Q: The target is a TfoX/Sxy family protein from Xanthomonadaceae: MSADLIGHLRDLFAPMGTLTARAMFGGHGLYLDGLLVGVFIEDALYLKVDAHTQPDFEAAGCAPYVYGLTDKPLTMSYWSVPEDAMDSPQAMQPWARRAIEAALRKPVKKPAARKPRGRTR

The starting nanobody is: QLQLVESGGGLVQPGGSLRLSCEASGFIFGLSRMAWYRQAPGKQRELVAFIAIDSRPKYADSVKGRFTISRDNAKNTVYLQMNSLRPEDTAIYYCAKIRQGGPENDVSYWGKGTPVTVSS

The two are predicted to dock like this:
Amino acid sequence: MSADLIGHLRDLFAPMGTLTARAMFGGHGLYLDGLLVGVFIEDALYLKVDAHTQPDFEAAGCAPYVYGLTDKPLTMSYWSVPEDAMDSPQAMQPWARRAIEAALRKPVKKPAARKPRGRTR
Amino acid sequence: QLQLVESGGGLVQPGGSLRLSCEASGFIFGLSRMAWYRQAPGKQRELVAFIAIDSRPKYADSVKGRFTISRDNAKNTVYLQMNSLRPEDTAIYYCAKIRQGGPENDVSYWGKGTPVTVSS
Repeated sequence: MSADLIGHLRDLFAPMGTLTARAMFGGHGLYLDGLLVGVFIEDALYLKVDAHTQPDFEAAGCAPYVYGLTDKPLTMSYWSVPEDAMDSPQAMQPWARRAIEAALRKPVKKPAARKPRGRTR
Repeated sequence: QLQLVESGGGLVQPGGSLRLSCEASGFIFGLSRMAWYRQAPGKQRELVAFIAIDSRPKYADSVKGRFTISRDNAKNTVYLQMNSLRPEDTAIYYCAKIRQGGPENDVSYWGKGTPVTVSS
């Protein structure tokens, strides 16, 4: 991922934390303060969504990222954002917050002695 | 407020050149795919050139080798260098922002357009 691209993504998410990117299949995973909140793939941003937040993304006309060209397409728990969310950090905030909440609700694979952080319900 | 402001159009003789500019504001330009479209009188609007976030271009067959799309993310500007102009290039040229997450032909916002006339 180019320095210019990551810089723009950092600016978009700046109110929510420090964004980093790591290579993933066909794209990059996006981490806010170490928490995986989205992916940037095929020139588009997708945010982490779960059953609690999915209705908000659907109501806004968003769609899940779909892998595969087969009869059994694989959908990931990452959804597009509303077009206006890409316009500014302020417009992105409610969607980034939903992605953080969804990511925090996801079980951490094989955590040793860690408990979920319960700062916000 | 989202804006796309085209400039650089005008009257030119066949074989001449023009450079169109489109200044963008109200969104993070470096995160957007961009395109130039054109519409001749009585015709549908058609793709001329597309540019990805990494500056990789695509062109309509009718303009390949004559037109060059480019972008300057520091200036929030996309350009169309038009060389070897022909009368059939006469049209209103539109800057377009491509919808995030959509196909390359899914325009989310159009500029007002800049007219180009190629006539002897």

A: All structures here are computed, so every effect on binding is a prediction rather than a measurement.

Q: With each chain numbered sequentially, what does Ser108→Tyr in the binder's CDR3 do?

A: Predicted affinity increases, and this becomes the reference, the best design so far, on which edits are made and judged. Serine hydrogen-bonds to the target's Glu83 and rests against it. Tyrosine keeps only the packing, so its broad ring may be worth more here than that bond.

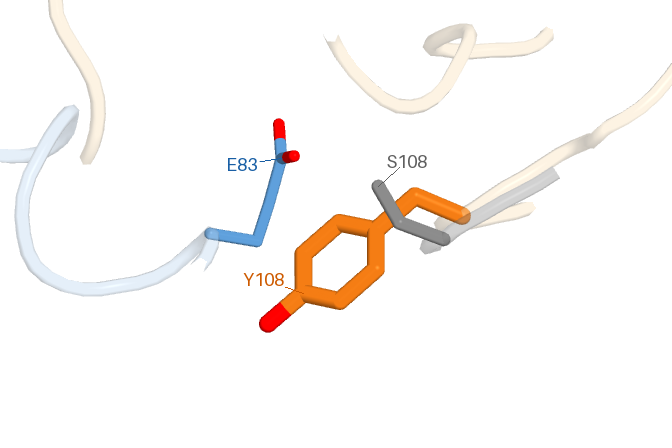
Ser108→Tyr beside target Glu83, with the old side chain in gray, the new one in orange and the target in blue. Only one of the repeated predictions is pictured each time, with dashes for its possible hydrogen bonds; the description keeps to bonds found in a majority of the models.

Q: What about Pro103→Ser, also in CDR3?

A: Predicted binding is essentially unchanged, so the reference keeps proline. Neither residue makes lasting contact with the target.

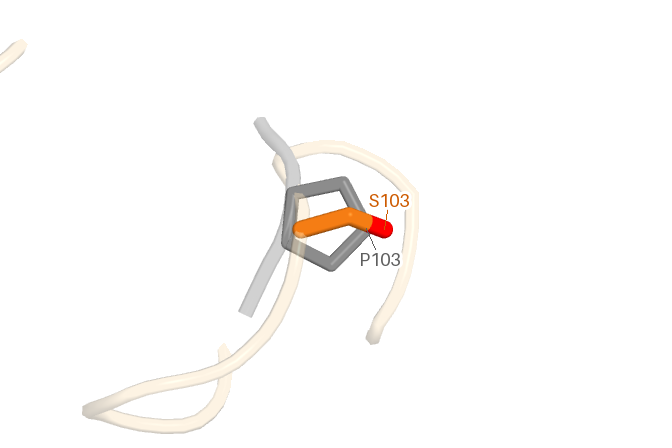
Pro103→Ser, with no target residue near enough to show.

Q: And Arg33→Lys in CDR1?

A: Predicted affinity stays about level, and Arg33 remains. Arginine lies against the target's Asp43, while lysine keeps the positive charge but only grazes it. That close packing appears dispensable.

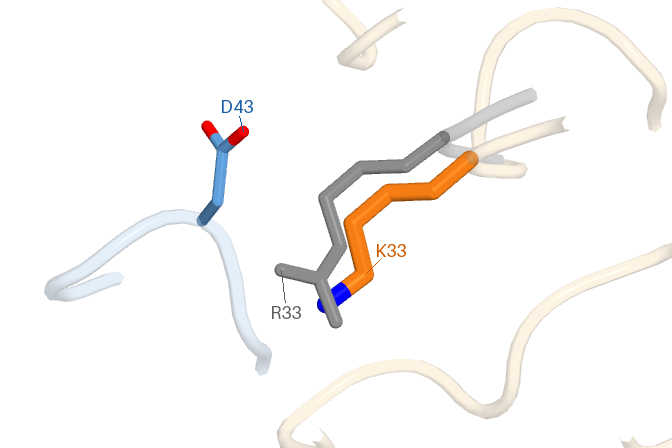
Arg33→Lys near target Asp43.

Q: What happens with Ser55→Gly in CDR2 plus Gln100→Asn and Glu104→Pro in CDR3?

A: Predicted binding is greatly improved, and all three edits enter the reference. Like glutamine, Asn100 packs against the target's Ala44 and Met86, hydrogen-bonds to the Leu45 backbone, and bonds through its own backbone to Glu83. The shorter amide trades packing against Glu83 for packing against Leu45. The binder's Lys97 also gains a salt bridge to target Asp87.

Positions 55 and 104 have no stable target contact before or after, though glycine and proline could alter loop shape, and removing a glutamate may help near this acidic surface. This trial alone cannot divide the credit.

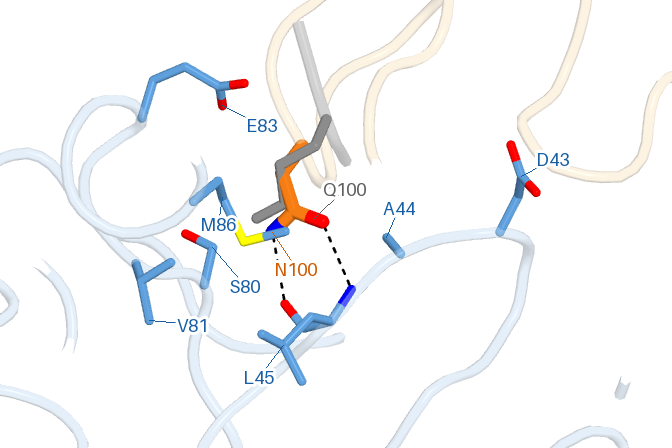
Gln100→Asn among target residues including Ala44, Leu45, Glu83 and Met86.

Q: How does Arg99→Ser in CDR3 fare?

A: Predicted affinity decreases sharply, so Arg99 stays. Both residues merely brush the target's Glu83, but the binder's Asn100 loses its packing against target Leu45. Arginine may support the loop's shape or supply a favorable charge; its direct contact does not explain so large a loss.

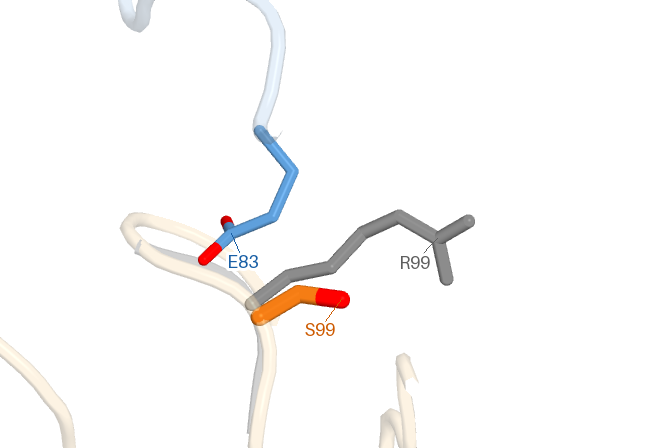
Arg99→Ser near target Glu83.

Q: What of Ala52→Ser in CDR2?

A: It leaves predicted binding about the same and is not carried forward. Either side chain hardly reaches the target's Asp43, and the added hydroxyl finds no partner across the interface.

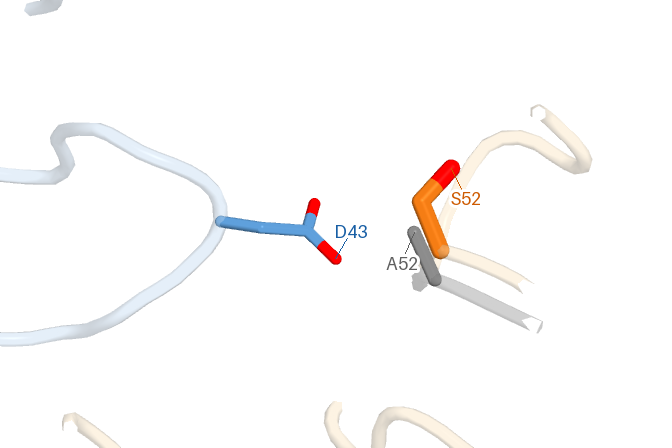
Ala52→Ser near target Asp43.

Q: And Phe27→Asn in CDR1?

A: This edit is expected to reduce affinity, so Phe27 is retained. Its ring rests on the target's Asp87, which the smaller, polar asparagine scarcely meets. Elsewhere, binder Arg33 gains a salt bridge to target Asp43 and binder Lys97 packs against target Glu83, but these apparently cannot replace the ring.

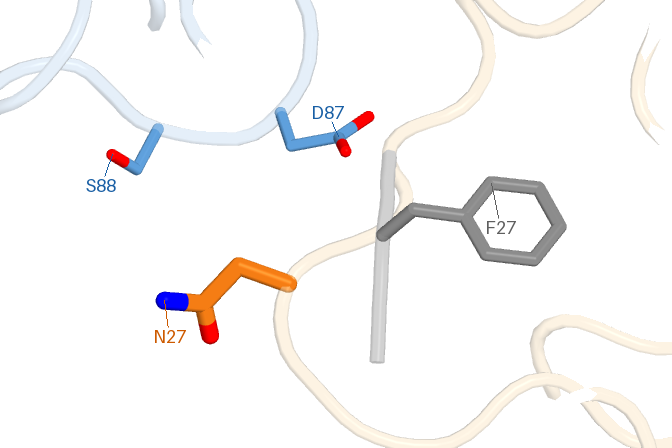
Phe27→Asn beside target Asp87 and Ser88.

Q: Suppose Ala52→Ser comes with Asn100→Gln and Tyr108→Ala?

A: Predicted binding is reduced, and the reference stands. The edited positions keep their target partners, but binder Ile53 no longer packs against target Phe40, and Lys97 loses its bridge to target Asp87. Since Ala52→Ser is neutral alone, the longer amide at 100 or the missing ring at 108 is the likelier cause.

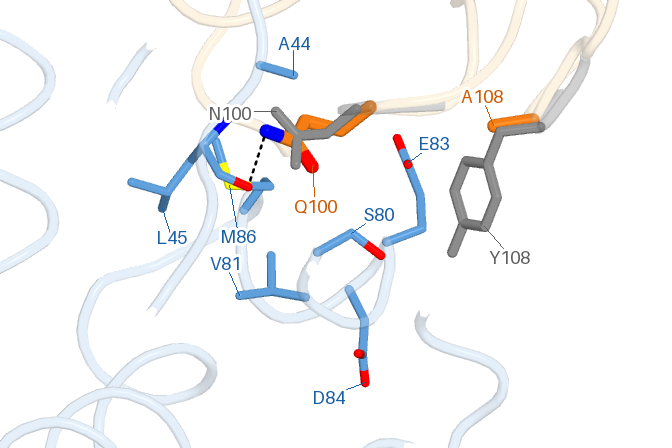
Asn100→Gln and Tyr108→Ala with target residues including Ala44, Leu45, Glu83 and Met86.

Q: What about Leu31→Phe in CDR1 with Ile53→Gly and Asp54→Glu in CDR2?

A: Predicted affinity decreases, and none is kept. Leu31 nestles against the target's His8, Leu9 and Leu12, whereas phenylalanine shifts along that helix to Asp4, Leu5 and His8. Glycine gives up Ile53's packing against target Phe40 and Asp43, along with its backbone hydrogen bond to Asp43. Asp54 sits near the like charge of Asp43; glutamate instead contacts target Met1 and Leu5 and hydrogen-bonds to Ser2.

The target's Asp87 gains a bond to the binder's Ile28 backbone but loses its contacts with Phe27 and Lys97, and framework Asn73 loses its hydrogen bond to target Asp4. No single edit can be blamed for this rearrangement.

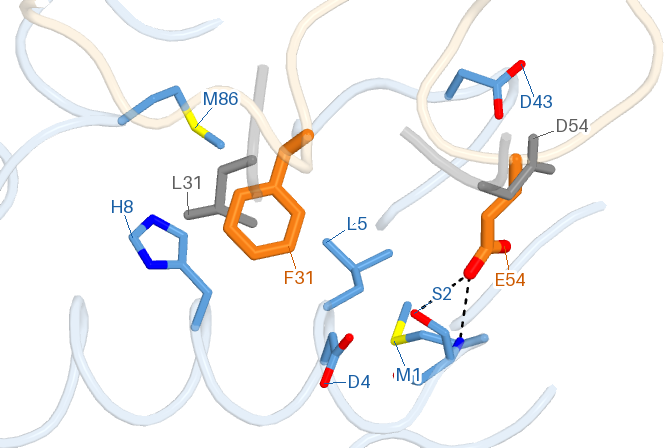
Leu31→Phe and Asp54→Glu with target residues including Met1, Ser2, Asp4, Leu5, His8 and Asp43.

Q: And if Leu31→Phe and Ile53→Gly are joined by Asn100→Gln instead?

A: The combination is expected to reduce affinity greatly and is set aside. Phe31 now keeps leucine's partners and adds target Leu5 and Met86, but Gly53 only skims target Asp43. Gln100 keeps the hydrogen bonds while packing against target Glu83 in place of Leu45. The links from Asn73 to target Asp4 and from Lys97 to target Asp87 vanish again. The ring's wider contact seems unable to offset these losses.

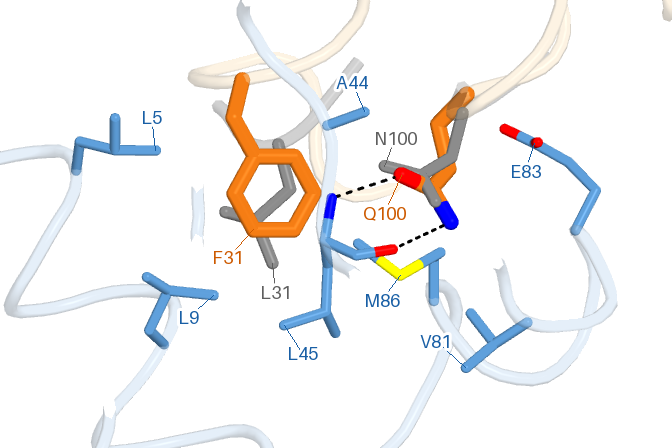
Asn100→Gln and Leu31→Phe with target residues including Leu5, Leu9, Leu45, Glu83 and Met86.

Q: What comes of Leu31→Ile together with Gly101→Tyr and Tyr108→His in CDR3?

A: Predicted binding is strongly reduced, so the reference holds. Ile31 exchanges target Leu9 for Met86, and His108 still lies against Glu83. Where Gly101 just grazes target Ala44 and Tyr46, tyrosine packs against both, plus Leu45, Ser80 and Val81, and hydrogen-bonds to the Leu45 and Val81 backbones.

The binder's Arg99 and Asn100 engage target Glu83 more closely, but Asn100 loses its packing against Ala44, and Phe27 and Lys97 let go of Asp87. A bulky residue at 101 might gain contacts by displacing its neighbors, although the three edits are not separated.

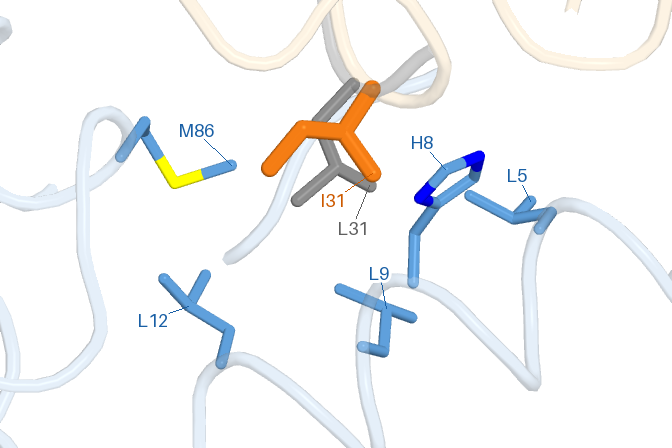
Leu31→Ile beside target Leu5, His8, Leu9, Leu12 and Met86.

Q: What does Asn100→Gln do by itself?

A: Predicted affinity decreases, so Asn100 stays. Glutamine makes the same contacts, but binder Ile53 loses its packing against target Phe40. Arg99 settles against target Glu83 and Asp54 is no longer close to target Asp43, neither of which seems to compensate. The extra methylene may shift how the binder sits. This isolates asparagine as a contributor to the earlier three-edit gain, though not necessarily all of it.

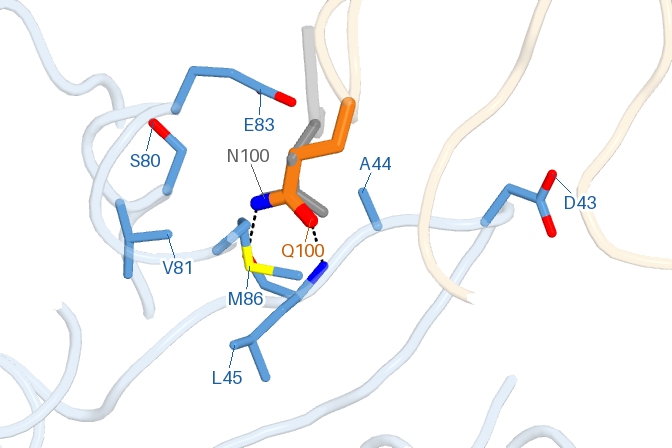
Asn100→Gln among target residues including Asp43, Ala44, Leu45, Glu83 and Met86.

Q: How about Lys97→Asp, Arg99→Gln and Tyr108→Pro, all in CDR3?

A: Predicted binding is greatly reduced, and the edits are dropped. In the reference, Lys97 bridges to the target's Glu83 and Asp87, while Arg99 brushes Glu83 and Tyr108 leans on it. The variant cannot be placed reliably on the target, so its contacts are unknown. Removing positive charges and adding a negative one beside this acidic patch is a plausible cause, and proline may also distort the backbone.

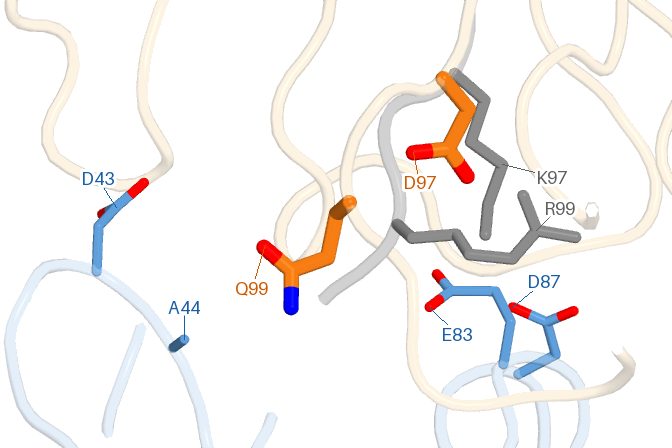
Lys97→Asp and Arg99→Gln overlaid on the reference's pose, with target Asp43, Ala44, Glu83 and Asp87.

Q: And Gly30→Asn in CDR1?

A: It is expected to reduce affinity, so glycine remains. Gly30 lightly touches the target's Leu5 and His8. Asparagine hydrogen-bonds to Asp4 and His8 and packs against His8, but binder Ile28 loses its packing there, and Asn73 loses its bond to Asp4. The new side chain appears to compete for partners already in use.

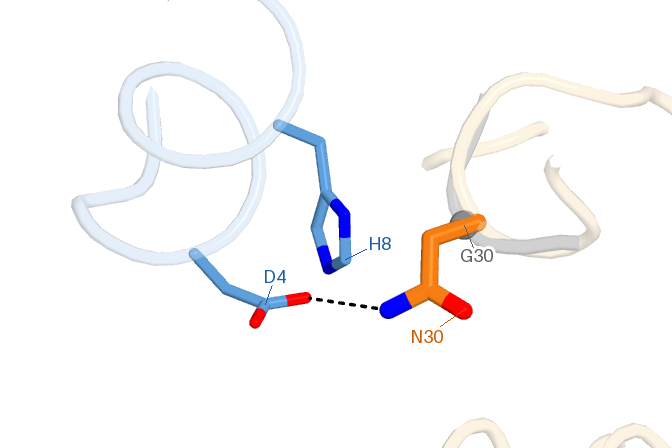
Gly30→Asn beside target Asp4 and His8.

Q: What happens with Asn100→Val?

A: Predicted affinity decreases steeply, and the reference is kept. No trustworthy bound arrangement emerges, so valine's contacts cannot be read. Its branched, nonpolar side chain cannot reproduce asparagine's hydrogen bond to the target's Leu45 backbone, which may explain the loss.

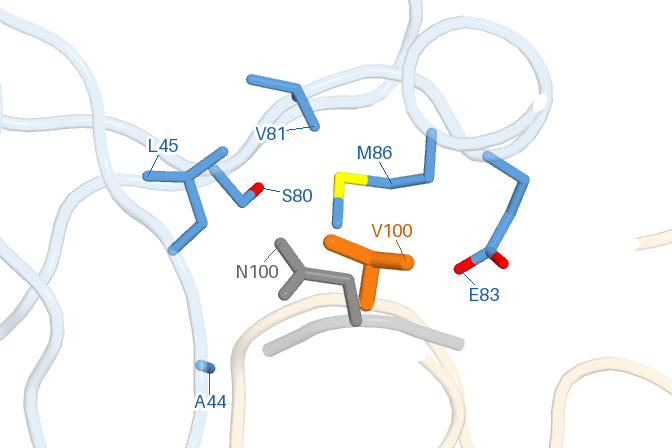
Asn100→Val with target residues including Ala44, Leu45, Glu83 and Met86.

Q: Which design is best overall?

A: The one carrying Ser55→Gly, Gln100→Asn, Glu104→Pro and Ser108→Tyr. Its predicted binding is greatly improved over the start, with moderate confidence in the modeled interface.

Its sequence is: QLQLVESGGGLVQPGGSLRLSCEASGFIFGLSRMAWYRQAPGKQRELVAFIAIDGRPKYADSVKGRFTISRDNAKNTVYLQMNSLRPEDTAIYYCAKIRNGGPPNDVYYWGKGTPVTVSS

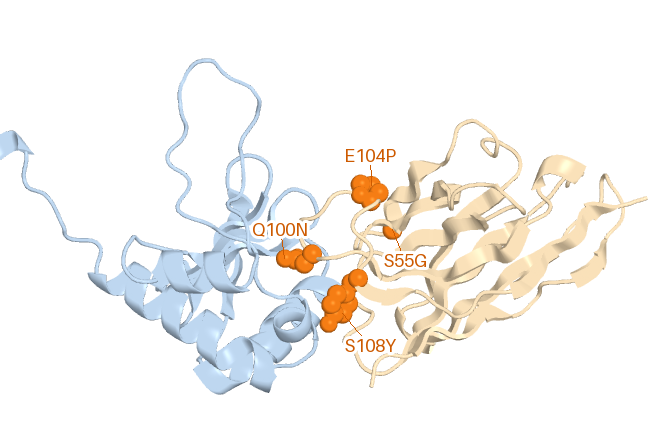
The final complex, with the target pale blue, the binder pale orange and side chains that differ from the start as orange spheres.

Q: What does this target want from a binder?

A: The predictions favor a short amide at binder position 100, reaching the target's Leu45 backbone beside Ala44 and Met86. Around the target's acidic Glu83 and Asp87, they favor aromatic rings at 27 and 108, arginine at 99 and probably lysine at 97. Aliphatic Ile28 and Leu31 cover the target helix around His8, and Ile53 covers target Phe40 and Asp43, although support for these comes only from contacts and combined edits.

The predictions argue against glutamine or valine at 100, asparagine at 27 or 30, and stripping positive charge from CDR3. Less certainly, they disfavor glycine at 53 and bulk at 101. Above all, they caution against adding contacts that dislodge existing ones.